The binder covers a patch of strands and loops on cellulose synthase from Burkholderiales, where leucine, isoleucine, valine and proline side chains mix with polar groups. All structures and binding effects here are computed, not measured, and may be mistaken.

Target: MESIIQILKLNDLKSGVSRKTGNPYEMQDAECLLLKEDGSIDQVGVLQVPKSLRDKALPGVYTGSFALHSNFASRRIEAVLTDLTPVPPGTYGTPKAPNPAKQA

Starting minibinder: QNYEVYQEILDRIIASDPNLKREYIEYEVVDVKPEDYKDGRFAFIFIVKKGSSEKKLELLFEGNSAKLREIPQ

The binder's first helix lies across target Gln6, Leu8, Ile41 and Pro89, while its strands meet target Leu8, Lys9 and Val44. Every swap is in the binder, and each round is compared with the parent sequence, the best design so far.

## Round 1

Is binding predicted to be lost with D11P/I25L/F42I/A66D? Yes, it declines, and no reliable pose emerges. Binder Asp11 and Ile25 contacted target Lys96, Phe42 lay against Lys9 and Glu31, and Ala66 touched Val44. Proline may disrupt the helix, but no swap is tested alone.

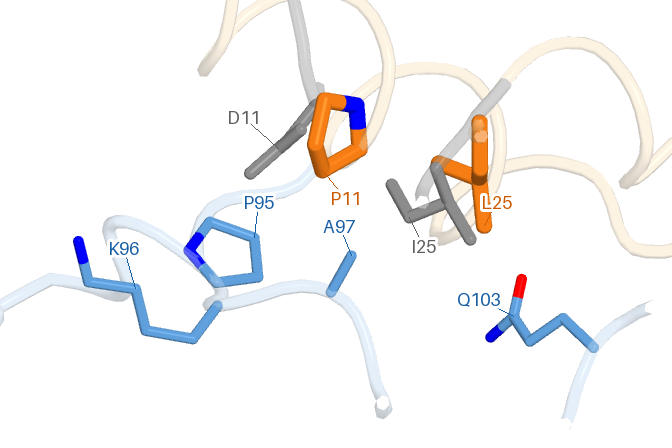
I25L and D11P near target Pro95 and Lys96, with old side chains gray, new ones orange and target residues blue. These views use one predicted model apiece and draw its polar contacts as dashes; the text goes by what most predictions agree on, which may be fewer bonds.

## Round 2

Is E28D/P34D predicted to be affinity-enhancing, affinity-reducing or neutral? Strongly affinity-enhancing, and it becomes the parent sequence. On the binder's first strand, Glu28 rested against target Lys102, whereas Asp28 forms a salt bridge with Lys96. Position 34 still only grazes target Lys9, and binder Tyr6 gains contact with target Pro59. Acids plausibly suit these lysines, though the credit cannot be divided.

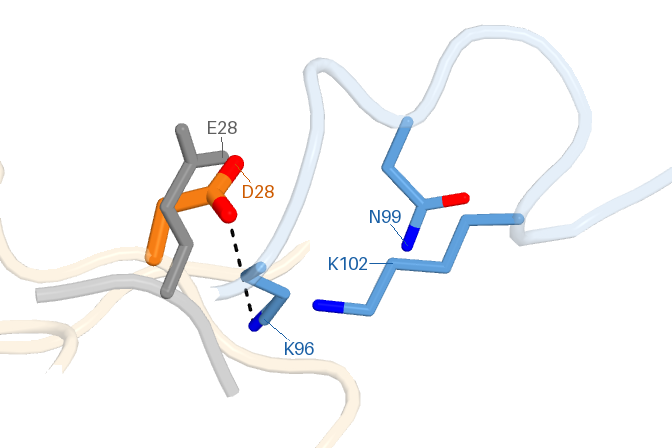
E28D beside target Lys96, Asn99 and Lys102.

## Round 3

Is predicted binding better, worse or tied with E4F/D28S? Far worse, with no dependable pose. Binder Glu4 lay against target Pro89, and serine cannot keep Asp28's salt bridge to target Lys96. Either change could be responsible.

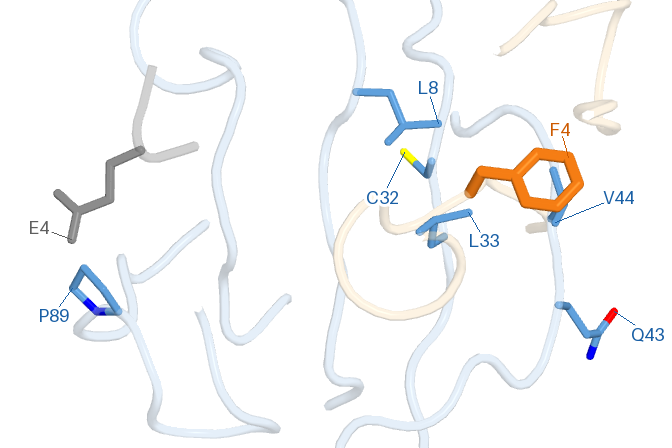
E4F overlaid on the parent's pose, near target Leu33, Val44 and Pro89.

## Round 4

Does E35V bring a gain, a loss or no change in predicted binding? A gain, and it is kept. Neither residue steadily touches the target, but neighboring binder Asp34 now packs against target Lys9 and forms a salt bridge. Valine favors strands and may help position that aspartate.

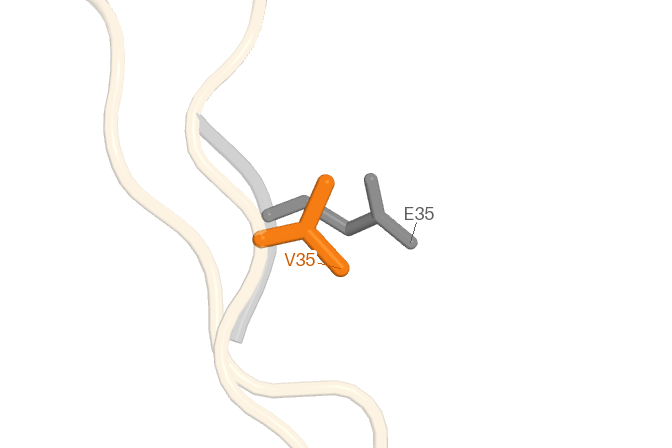
E35V, with no target residue close enough to draw.

## Round 5

Does V5A/I25A/D31S/F46Y weaken predicted binding? No, it strengthens it, and all four carry forward. Helix position 5 keeps target Pro59 but releases Gly60, loop position 25 leaves Lys96, and strand positions 31 and 46 make no steady contact before or after. Binder Phe61 also loses target Val44. The contacts do not explain the improvement.

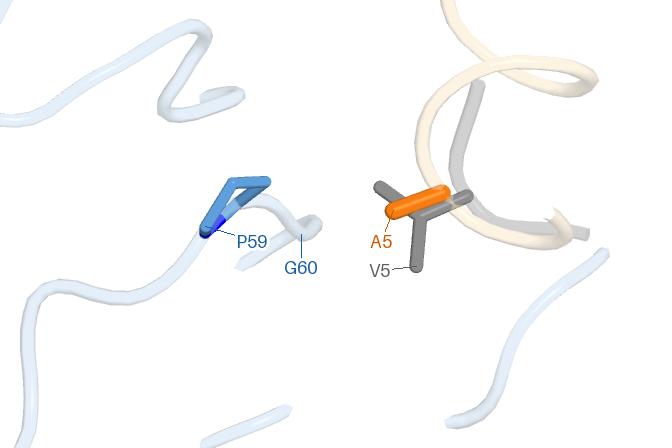
V5A beside target Pro59 and Gly60.

## Round 6

Should E8L enhance, reduce or preserve modelled affinity? It reduces it sharply. Binder Glu8, in the helix, hydrogen-bonds to the backbone of target Gly90, while leucine merely rests on Gly93. Binder Ala5 and Ile13 gain contacts and Tyr6 loses one. The missing hydrogen bond is a likely cause.

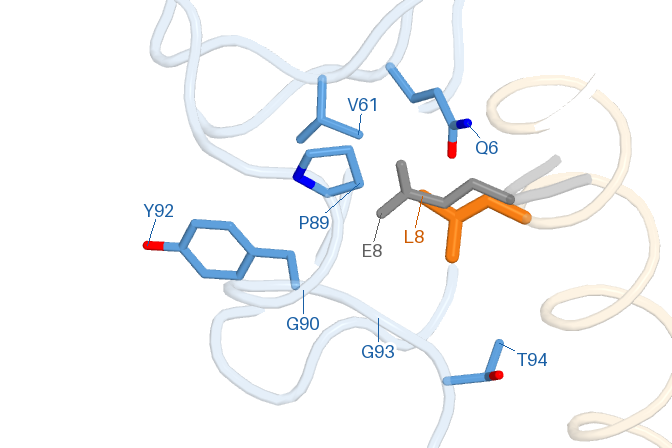
E8L near target Gly90 and Gly93.

## Round 7

Does I13L come out better, worse or tied in predicted binding? Much worse. Both helix residues only brush target Ile41, though binder Asp34 stops packing against target Lys9. The local contacts leave so large a drop unexplained.

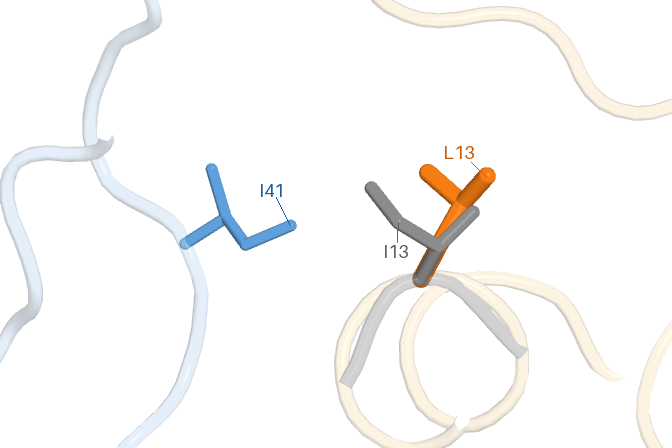
I13L beside target Ile41, with the old binder overlaid on the new pose.

## Round 8

Is I9Y/R12F/I13H/D36A a predicted gain, loss or neutral change? A large loss, without a credible pose. Binder Ile9 packed against target Gln6 and Leu8, Ile13 grazed Ile41, and Asp36 paired with Lys9. Binder Arg12 lay on target Leu35 and Ile41, hydrogen-bonding to Gln6 and the Gly39 and Tyr92 backbones. Phenylalanine cannot make those bonds, but the blame may be shared.

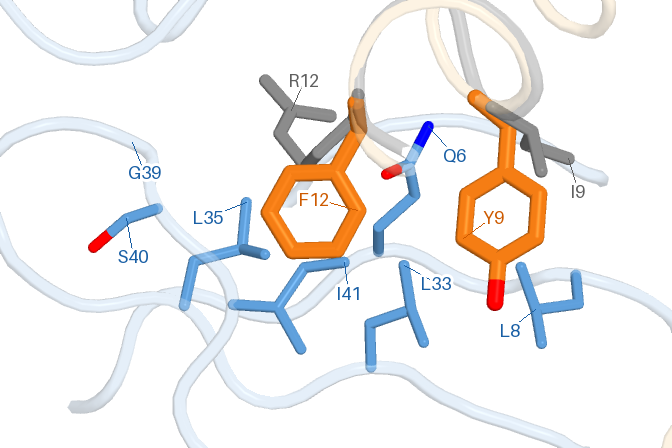
R12F and I9Y overlaid on the parent's pose, near target Gln6, Leu8, Leu35 and Ile41.

## Round 9

Is binding expected to suffer with Y6E/N64K? Yes, severely. Glutamate gives up binder Tyr6's packing on target Pro59, while loop position 64, once skimming Val44, now skims Gln43 too. Binder Phe61 gains target Leu33, but Arg12 loses Ile41. Losing the ring against proline may matter, though it is not isolated.

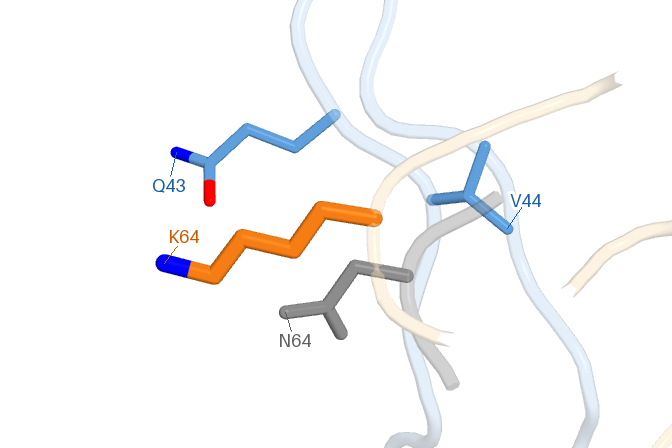
N64K near target Gln43 and Val44.

## Round 10

Is R12K affinity-enhancing, affinity-reducing or neutral in the prediction? Strongly affinity-reducing. Lysine keeps target Leu35, Ile41 and the Tyr92 hydrogen bond, and its backbone bonds to Thr94. However, the hydrogen bonds to Gln6 and Gly39 vanish, as does binder Asp34's packing on Lys9. Charge alone seems insufficient: arginine's branched tip can bridge more partners.

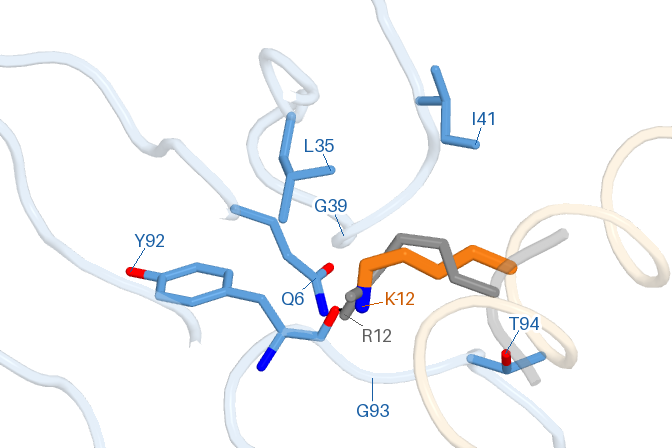
R12K among target Gln6, Gly39, Tyr92 and Thr94.

## Round 11

Better, worse or a tie: how is A5H/E8K predicted to bind? Far worse. Binder His5 keeps target Pro59 and adds packing and a hydrogen bond at Leu8, but Lys8 loses the Gly90 bond and hardly reaches Gln6. The pose shifts, separating binder Glu4, Tyr6 and Ile9 from target Pro89, Pro59 and Gln6, respectively. Added bulk or reversed charge may displace the helix.

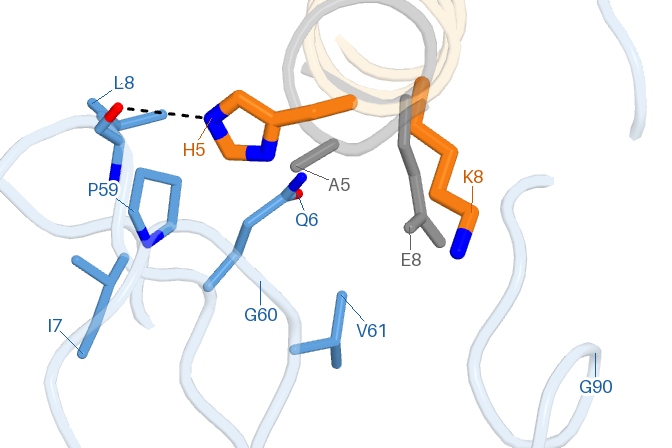
A5H and E8K near target Gln6, Leu8, Pro59 and Gly90.

## Round 12

Does predicted binding gain, lose or hold with E8L/R12E/F61E/N64L? It loses heavily, and the pose is uncertain. The swaps remove both Glu8 and Arg12, put a charge where binder Phe61 met target Leu8, and alter a faint Val44 contact. E8L already hurts alone.

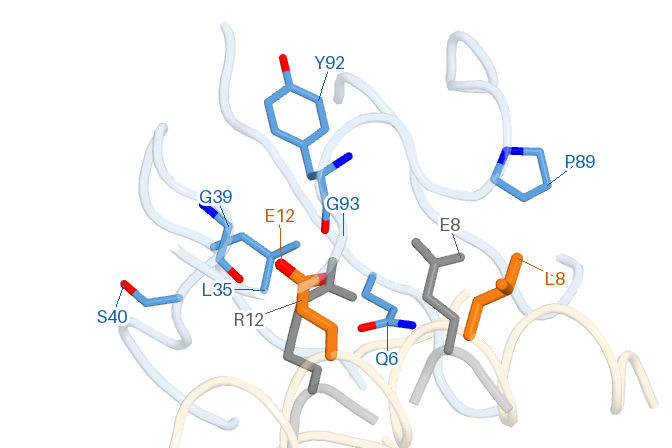
R12E and E8L overlaid on the parent's pose, near target Gln6, Gly39 and Tyr92.

## Round 13

Does E8Q/I9V/F61Y/G63N cost predicted binding? Yes, a great deal, leaving no trustworthy pose. Binder Glu8, bonded to target Gly90, loses its charge; Ile9 and Phe61, both on target Leu8, shrink and gain a hydroxyl, respectively; and loop Gly63, near Val44, acquires a side chain. These modest changes cannot be separated.

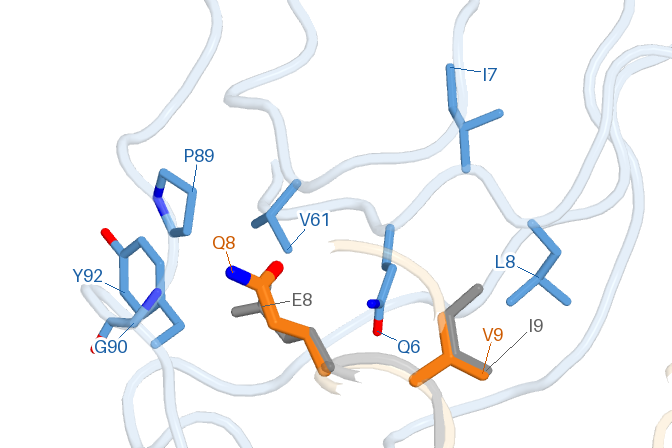
I9V and E8Q overlaid on the parent's pose, near target Gln6, Leu8 and Gly90.

## Round 14

Does E8I/G63Y raise, lower or maintain computed affinity? It lowers it greatly. Binder Ile8 trades the Gly90 hydrogen bond for packing on target Thr94 and Pro95, while position 63 still scarcely touches Val44. Binder Phe61 regains Val44 and Glu4 loses Pro89. This echoes E8L, although G63Y may contribute.

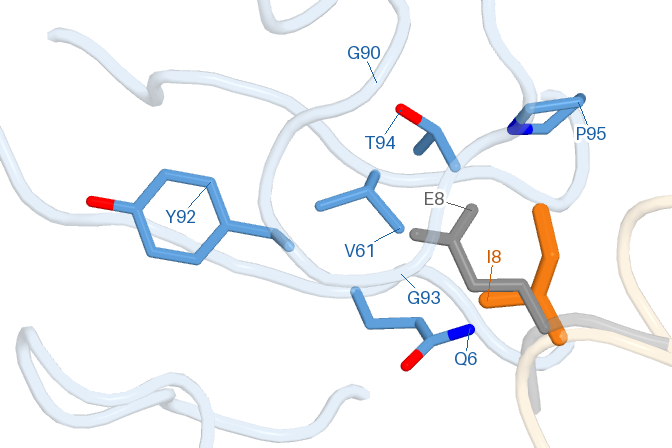
E8I near target Gly90, Thr94 and Pro95.

## Round 15

Is I9M better, worse or tied for predicted binding? About tied, so the parent sequence stays. Binder Ile9 touched target Gln6 and Leu8; methionine meets Leu8, Glu31 and Val44 in a different pose. Another hydrophobic residue seems tolerable, though the binder sits differently.

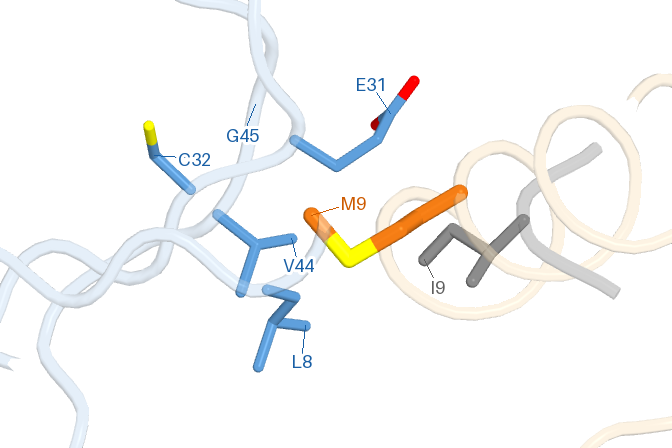
I9M near target Leu8, Glu31 and Val44, with the old binder overlaid on the new pose.

## Round 16

Is F42Y a gain, a loss or neutral for modelled binding? A large loss. Both rings, on the binder's second strand, lie against target Lys9 and Glu31, but binder Asp34's packing on Lys9 disappears. The hydroxyl may disturb that arrangement, though the contacts explain little.

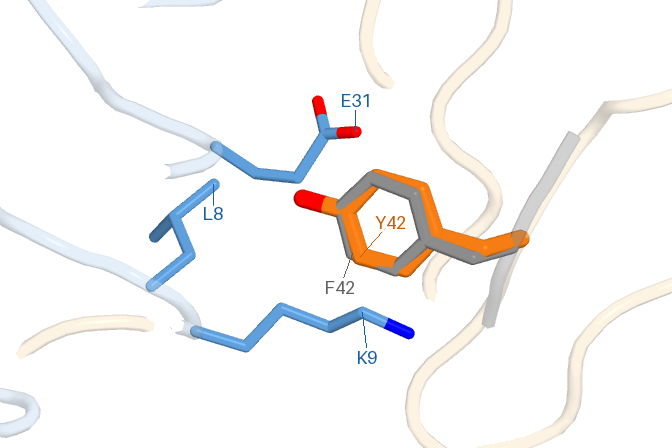
F42Y beside target Leu8, Lys9 and Glu31.

## Round 17

Is binding predicted to fall with Y6W/R12N/F42D/F61Y? Yes, steeply, and no pose is convincing. The binder's rings against target Pro59, Lys9 and Leu8 all change, and asparagine is probably too short to span Arg12's partners. No single cause is established.

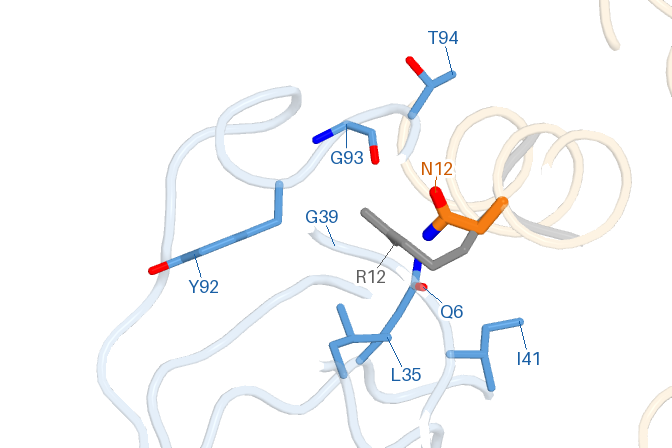
R12N overlaid on the parent's pose, near target Gln6, Gly39 and Tyr92.

## Round 18

Would F44R enhance, reduce or leave predicted affinity unchanged? It reduces it greatly. Like Phe44 on the second strand, arginine packs against target Leu8, and it adds a hydrogen bond to that residue's backbone. Binder Ile13, Phe61 and Asn64 gain contacts, but Glu4, Ala5 and Tyr6 lose target Pro89 and Pro59. A charge beside this leucine may unseat the helix.

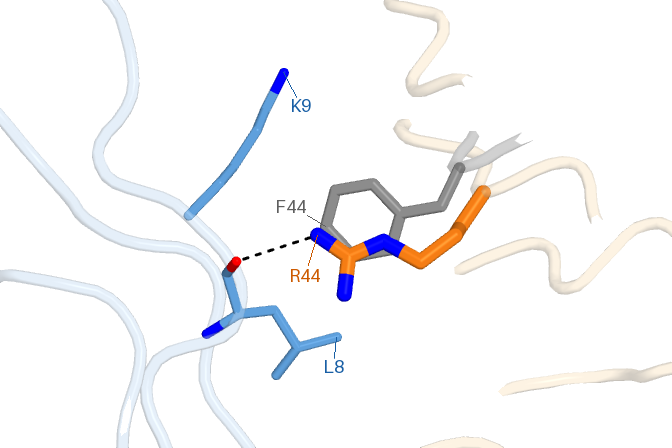
F44R beside target Leu8 and Lys9.

## Round 19

Does R12V/F44Q leave predicted binding better, worse or tied? Far worse, with no reliable pose. Valine lacks Arg12's hydrogen-bonding tip, and glutamine replaces the ring against target Leu8. Both positions also suffer when changed singly.

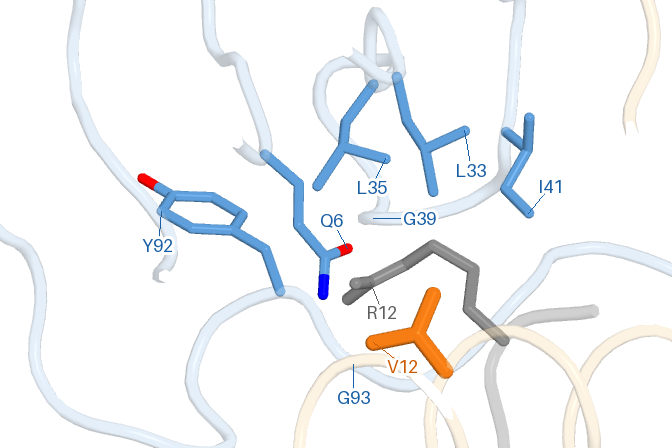
R12V overlaid on the parent's pose, near target Gln6, Leu35 and Ile41.

## The resulting design

The best design comes from round 5 and carries V5A/I25A/E28D/D31S/P34D/E35V/F46Y. It is predicted to bind far better than the start, with a confidently modelled interface.

Final sequence: QNYEAYQEILDRIIASDPNLKREYAEYDVVSVKDVDYKDGRFAFIYIVKKGSSEKKLELLFEGNSAKLREIPQ

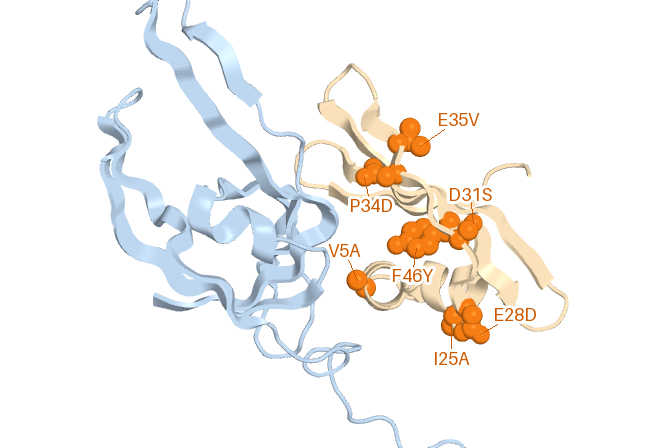
The final complex, with the target pale blue, the binder pale orange and changed side chains as orange spheres.

## What this target wants

The predictions favor a helix that hydrogen-bonds to the target's loops: binder Arg12 bridging target Gln6, Gly39 and Tyr92, and binder Glu8 reaching Gly90. Binder Glu4, Ala5 and Tyr6 rest on target Pro89 and Pro59. Target Leu8 appears to want hydrophobic cover from binder Ile9, Phe44 and Phe61, while target Lys9 suits binder Asp34 and Asp36 alongside Phe42, with Val35 helping indirectly. Binder Asp28 arrives with a large predicted gain, but its salt bridge does not persist in the final model.

The predictions argue against a hydrophobic residue at binder position 8, a charge at 44, and even the conservative swaps R12K, I13L and F42Y.